The target is a protein from Sinomicrobium, annotated as a viral A-type inclusion protein, and the sequence here may be just one domain of it.

Target sequence: MRYLRLSTLWFTICIALTACNDKPSPETKEYNKLFDEVIAVHDEVMPEMGKLNTLAEALKKQNDTTRNYQGILDSLQLSHKAMMDWMKDFSEKFPYGEFDPKNSEPEELQAKIEILKEEKTEVYEMRDLMQESIAKAEKQLDLR

The site is mostly helical. It spans residues F35 to N53 and H80 to E92, along with a loop containing Y96. The binder is an antibody Fv, numbered sequentially along each chain.

Starting design: VH: EVQLQQSGTVLARPGASVKMSCEASGYTFTRYWMHWVKQRPGQGLEWIGAIKLDNGATSYIQKFKGKAKLTAVTSTTSVYMELSSLTNEDSAVYYCTLSILGLGIDYWGQGTLVTVSA VL: EIVLTQSPVTLSVTPGDSVSLSCRASRDISGLIHWFQQTSHESPRLLIKYANILESGIPSRFSGSGSGTDFTLSINSVETEDFGMYFCQQDLELPLTFGGGTKLEIK

All structures and effects on binding described here come from computer modelling, and none has been measured.

## Mutant 1

Q: Heavy-chain L101 rests against target H42, W86, M87 and F90, heavy-chain Y107 against target Y96, and light-chain G31 grazes target M84. What happens with heavy-chain L101N and Y107I plus light-chain G31V?

A: The mutant ranks lower than the start, which is kept, and cannot be placed reliably on the target. A polar asparagine may suit the largely hydrophobic patch poorly, but any of the three mutations could be responsible.

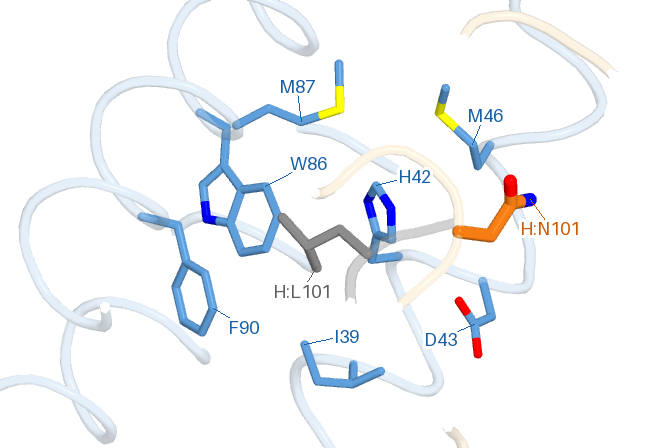
Heavy-chain L101N near target H42, W86, M87 and F90, with the old side chain gray, the new one orange and target residues blue. The close-ups each come from a single predicted structure, whose polar contacts are dashed; some don't hold up in repeat predictions, and the text doesn't count them.

## Mutant 2

Q: Light-chain D91, in CDR-L3, only brushes target M46. How does D91Y fare?

A: Predicted affinity increases, and this becomes the best design so far. The tyrosine makes fuller contact with M46, and an aromatic ring is plausibly a better neighbor for methionine than a short, charged side chain in this setting.

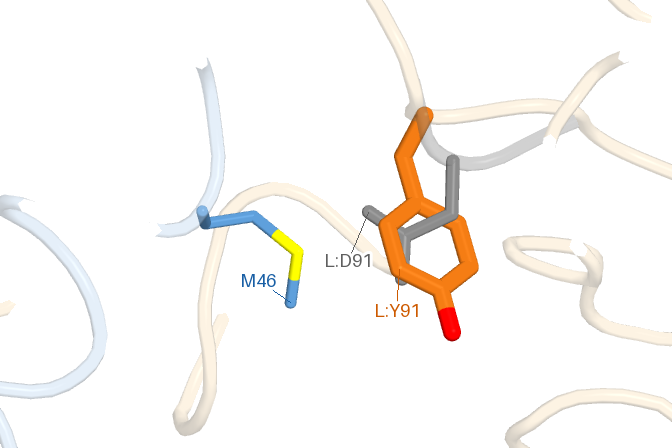
Light-chain D91Y beside target M46.

## Mutant 3

Q: Light-chain Y50, in CDR-L2, lies against target M87. What does removing its hydroxyl with Y50F do?

A: The mutation is predicted to be harmless but brings no gain, so tyrosine stays. Phenylalanine still meets M87, suggesting that the ring makes this contact and the hydroxyl adds little.

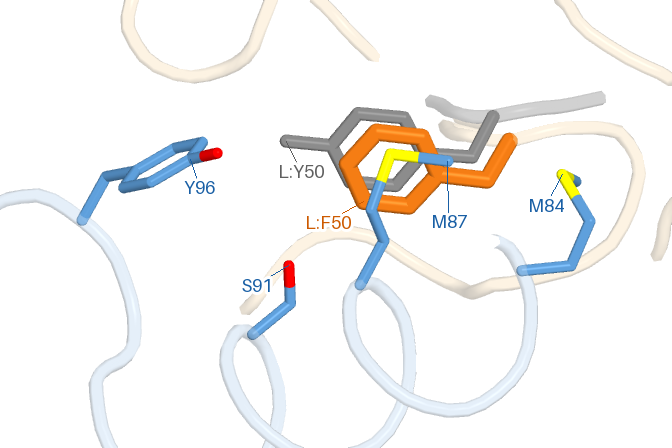
Light-chain Y50F with target M84, M87, S91 and Y96.

## Mutant 4

Q: The backbone of heavy-chain G102 hydrogen-bonds to target H42 and D43, heavy-chain Y107 touches target Y96, and light-chain Y50 touches target M87. What follows from heavy-chain G102E and Y107F with light-chain Y50F?

A: The combination is computed to be strongly unfavorable, leaves the binding mode uncertain and is dropped. Y50F was neutral alone, which points toward the heavy chain. G102E would put bulk and negative charge near the acidic target D43, though Y107F cannot be cleared.

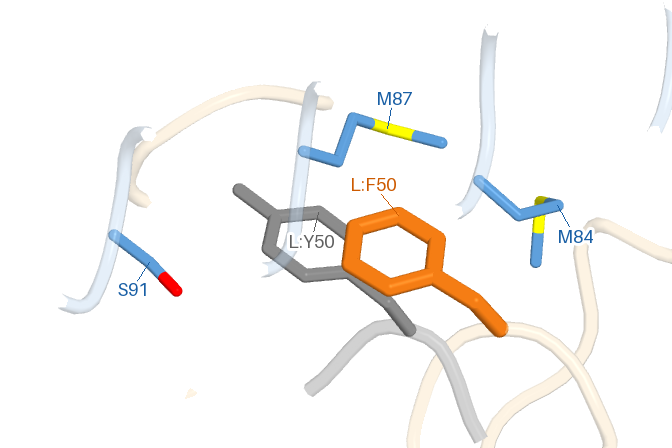
Light-chain Y50F with target M84, M87 and S91.

## Mutant 5

Q: Light-chain I53 sits against target K88. What is the effect of I53E?

A: The modelled interaction gets stronger, and E53 is carried forward. Glutamate keeps the contact with K88, and heavy-chain V2 now reaches target G97. The lysine's positive charge may favor an acidic neighbor, but no salt bridge appears and target E92 carries a like charge close by, so the contacts explain the gain only partly.

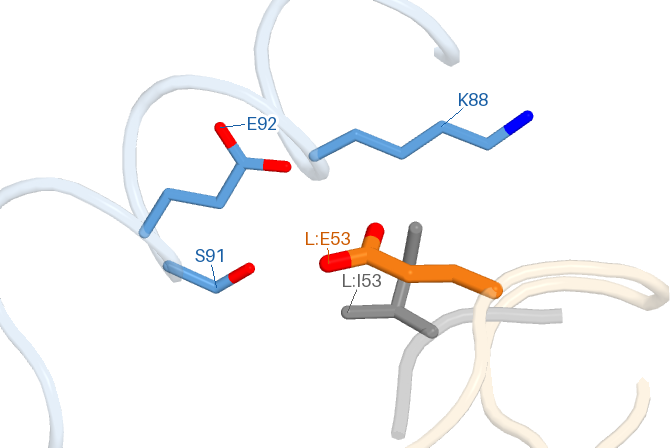
Light-chain I53E with target K88, S91 and E92.

## Mutant 6

Q: Heavy-chain S99, in CDR-H3, has no lasting contact with the target. Does S99G matter?

A: It ranks lower than the best design so far and is set aside. Glycine makes no stable contact either, and heavy-chain V2 loses target G97. The effect is presumably indirect, perhaps through the shape or flexibility of the loop.

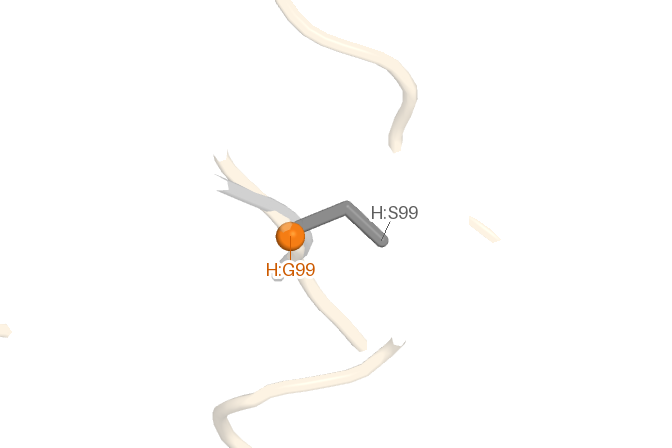
Heavy-chain S99G, with no target residue near enough to draw.

## Mutant 7

Q: Light-chain D28, in CDR-L1, touches target N53 and hydrogen-bonds to it. What does reversing the charge with D28K do?

A: Predicted affinity decreases, so aspartate stays. The lysine still touches N53 and forms a salt bridge with target E57, but the hydrogen bond is gone, as is the contact of heavy-chain V2 with target G97. A salt bridge from a long, flexible side chain may not repay those losses.

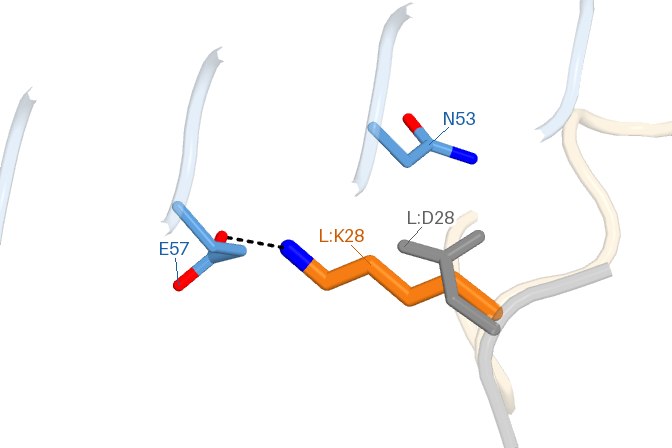
Light-chain D28K with target N53 and E57.

## Mutant 8

Q: Heavy-chain R31 contacts target D36, I39 and A40, heavy-chain L101 contacts target H42, W86, M87 and F90, and light-chain L32 contacts target M46 and M49. How do heavy-chain R31N and L101F fare with light-chain L32F?

A: The mutant ranks much lower, has no dependable bound structure and is discarded. Two phenylalanines may crowd spaces that fit leucine, although their effects cannot be separated from that of R31N.

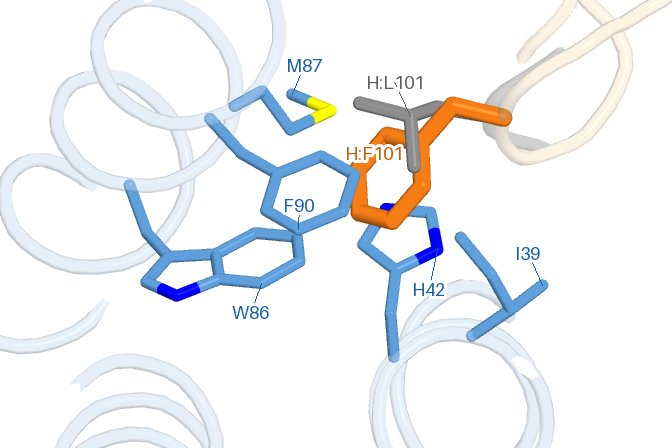
Heavy-chain L101F laid onto the earlier design's pose, near target I39, H42, W86, M87 and F90.

## Mutant 9

Q: Heavy-chain Y32 and I100 both lean on target Y96, and light-chain L92 leans on target G50. What comes of heavy-chain Y32W and I100R with light-chain L92G?

A: The set is predicted to be harmful and is not kept. Heavy-chain W32 and R100 still touch Y96, and R100 also reaches target F35 and hydrogen-bonds to the backbone of target F94. Light-chain G92 only skims target M46, M49 and M84.

The antibody shifts, and heavy-chain R31 and K52 gain salt bridges to target D36 and D43, respectively. Meanwhile heavy-chain V2 loses target G97, L98 loses target Y96, and L101 loses target M87. The new polar contacts apparently do not offset the lost packing.

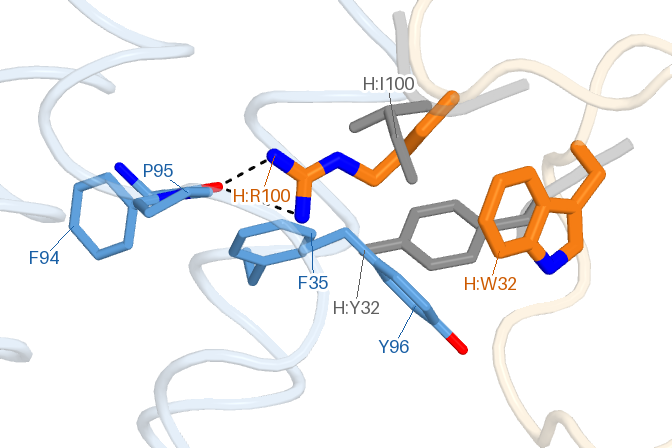
Heavy-chain I100R and Y32W with target F35, F94, P95 and Y96.

## Mutant 10

Q: Heavy-chain F29 has no persistent target contact, R31 meets target D36, I39 and A40, and L101 meets target H42, W86, M87 and F90. What do heavy-chain F29W, R31H and L101D do together?

A: The modelled interaction gets much weaker, no trustworthy placement emerges, and the mutations are dropped. Burying aspartate among hydrophobic residues is a likely cost, though the other two mutations may contribute.

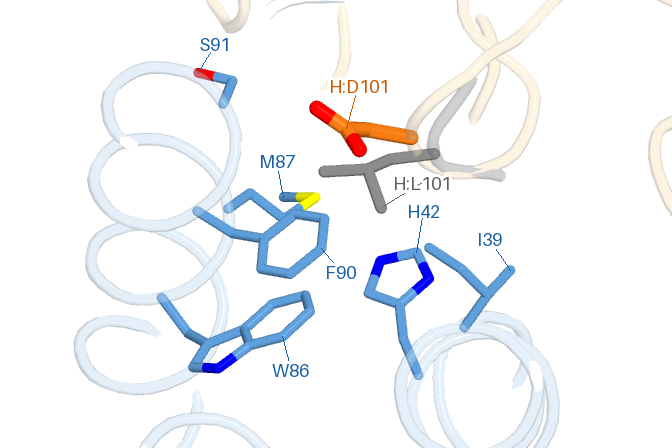
Heavy-chain L101D laid onto the earlier design's pose, near target H42, W86, M87 and F90.

## Mutant 11

Q: Light-chain L92, in CDR-L3, lies over target G50. What is the result of L92K alone?

A: Predicted affinity decreases sharply and the docking becomes unreliable, so leucine stays. Glycine leaves a flat patch of helix that leucine can cover. Lysine probably brings a charge that is hard to accommodate there.

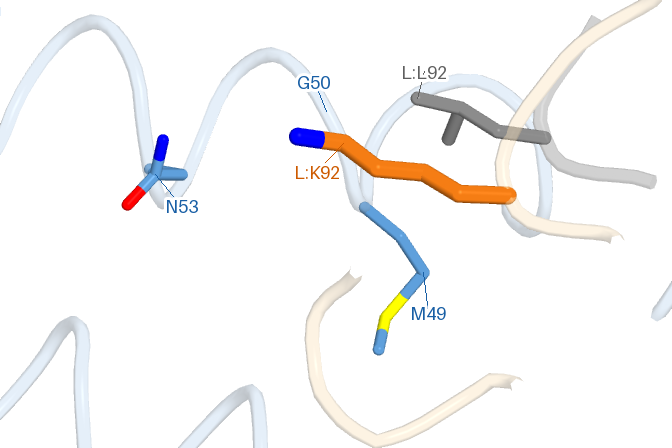
Light-chain L92K with target M49, G50 and N53.

## Mutant 12

Q: Heavy-chain T30 makes no regular contact, and heavy-chain R31 touches target D36, I39 and A40. Light-chain S30 touches target M49, hydrogen-bonds to its backbone, and uses its own backbone to bond to target H80. How do heavy-chain T30S and R31S fare with light-chain S30L?

A: The combination is computed to be favorable and becomes the best design so far. Light-chain L30 nestles against target M49, N53 and H80, keeping the backbone bond to H80. Heavy-chain S30 lightly touches target D36, and S31 does the same with target I39 and D43.

Elsewhere, heavy-chain L101 reaches target I39, heavy-chain Y107 hydrogen-bonds to the target Y96 backbone, and light-chain S56 bonds to target E98, while heavy-chain V2 loses target G97. Leucine's broader packing may help, but no mutation is isolated.

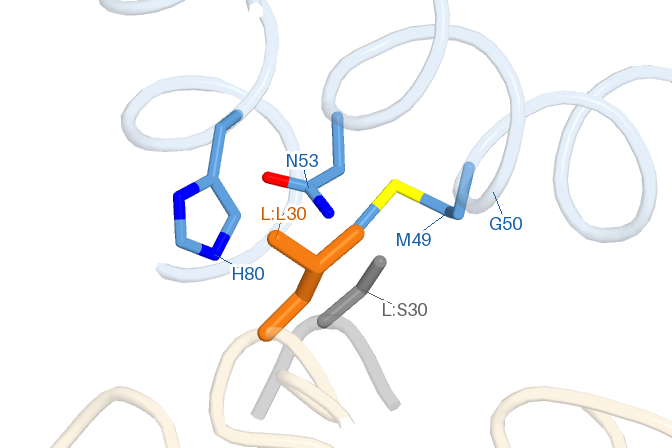
Light-chain S30L with target M49, G50, N53 and H80.

## Mutant 13

Q: Heavy-chain S99 still has no lasting target contact. What does S99G do in this background?

A: The modelled interaction gets weaker, and serine stays. The glycine makes no stable contact, but its neighbors rearrange. In the heavy chain, S31 gains a hydrogen bond to target D36, Y32 reaches target F35, I100 trades target Y96 for I39, and L101 loses target I39 and H42. This again suggests an effect on how CDR-H3 sits.

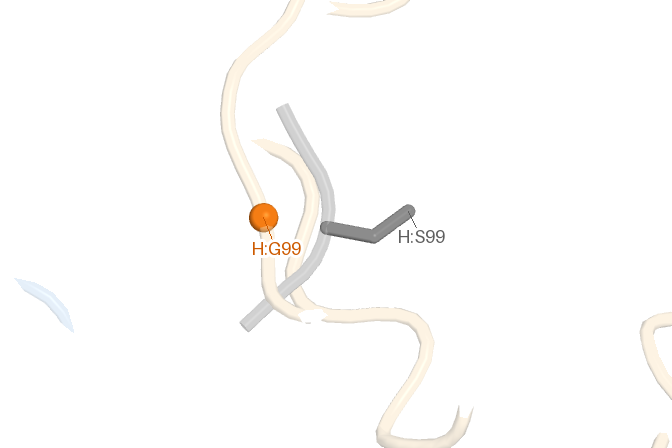
Heavy-chain S99G, with no target residue within drawing range.

## Mutant 14

Q: Heavy-chain S99 and D106 lack stable target contacts, and light-chain Y91 rests on target M46. What happens when heavy-chain S99G and D106G are combined with light-chain Y91D?

A: The mutant ranks higher, and all three mutations are carried forward. Both glycines graze target Y96, and light-chain D91 only brushes M46. In the heavy chain, V2 regains target G97, and S31 touches target I39 and hydrogen-bonds to target D36, while I100 loses its packing with target Y96 and L101 loses target I39 and H42.

S99G was predicted to be harmful alone, and Y91D undoes an earlier gain, so context seems to matter. D106G, perhaps together with S99G, may let the loop settle around Y96, but it was never tried alone.

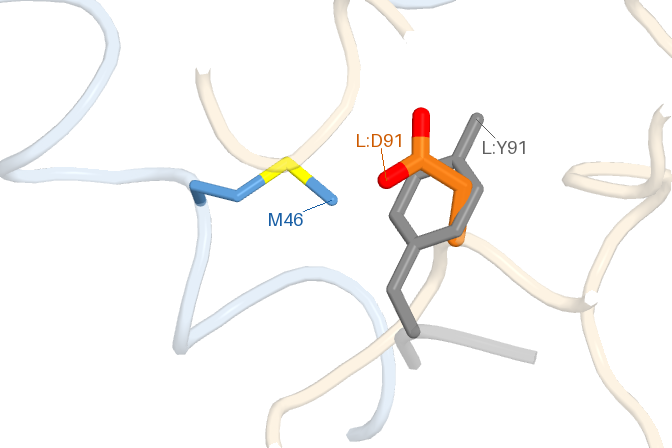
Light-chain Y91D beside target M46.

## Mutant 15

Q: Light-chain L30 contacts target M49, N53 and H80, with a backbone hydrogen bond to H80. How does L30K fare?

A: It is predicted to be very harmful, gives no credible bound arrangement and is not adopted. Both serine and leucine have been accommodated here, so the likely problem is lysine's length or charge next to M49 and H80.

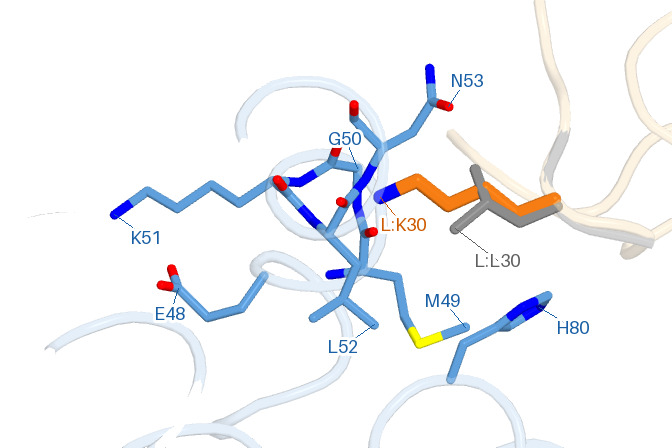
Light-chain L30K laid onto the earlier design's pose, near target M49, N53 and H80.

## Mutant 16

Q: Heavy-chain G99 and I105 lightly touch target Y96. Heavy-chain L103 lies against target M87 and F90, and its backbone hydrogen-bonds to Y96. What do heavy-chain G99F, L103Y and I105W do?

A: Predicted affinity decreases greatly, the antibody's position becomes uncertain, and the mutations are discarded. Three large rings probably overfill a loop that lies close to the target, though none can be singled out.

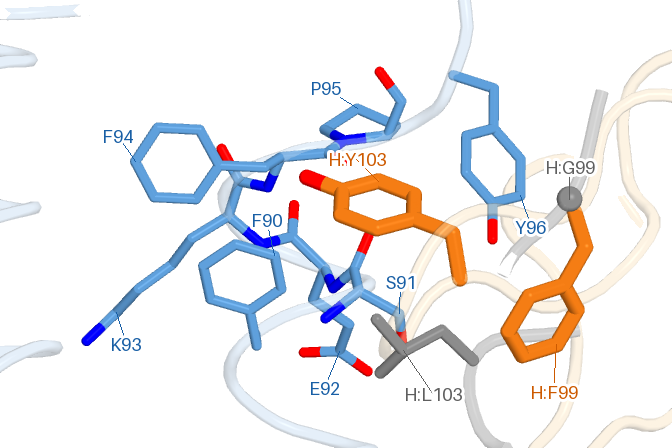
Heavy-chain L103Y and G99F laid onto the earlier design's pose, near target F90, F94 and Y96.

## The resulting design

Mutant 14 is the best design overall. It ranks far higher than the start, and its interface is predicted with confidence. It carries heavy-chain T30S, R31S, S99G and D106G, and light-chain S30L and I53E. Light-chain position 91 is back to aspartate.

Final design: VH: EVQLQQSGTVLARPGASVKMSCEASGYTFSSYWMHWVKQRPGQGLEWIGAIKLDNGATSYIQKFKGKAKLTAVTSTTSVYMELSSLTNEDSAVYYCTLGILGLGIGYWGQGTLVTVSA VL: EIVLTQSPVTLSVTPGDSVSLSCRASRDILGLIHWFQQTSHESPRLLIKYANELESGIPSRFSGSGSGTDFTLSINSVETEDFGMYFCQQDLELPLTFGGGTKLEIK

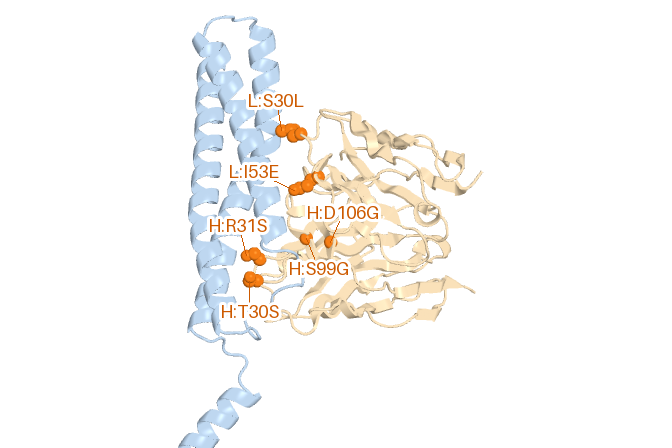
The final complex, with the target pale blue, the binder pale orange and side chains that differ from the start as orange spheres.

## What this target wants

The predictions favor a CDR-H3 that fits closely around target Y96. Heavy-chain Y32, L98 and Y107 surround that residue, and the backbones of heavy-chain I100, L103 and G104 hydrogen-bond to it. Glycines at heavy-chain 99 and 106 are favored as part of a combination, while G99 alone is not.

On the helices, the predictions favor medium-sized hydrophobic side chains: heavy-chain I100 on target I39, L101 on target M46 and L103 on target M87 and F90, with light-chain L30 on target M49 and H80 and L32 on target M84 and M87. Light-chain 50 can be tyrosine or phenylalanine against target M87, and light-chain 92 is best left as leucine. Polar residues suit the margins, with heavy-chain S30 and S31 bonding to target D36, light-chain D28 by target N53, and light-chain E53 by target K88.

The predictions argue against lysine at light-chain 28, 30 or 92. Less certainly, because these mutations came in groups, they disfavor replacing heavy-chain L101 or G102 and crowding CDR-H3 with aromatic rings. Additional salt bridges are not enough to raise predicted affinity in the mutants that lose other contacts along the way.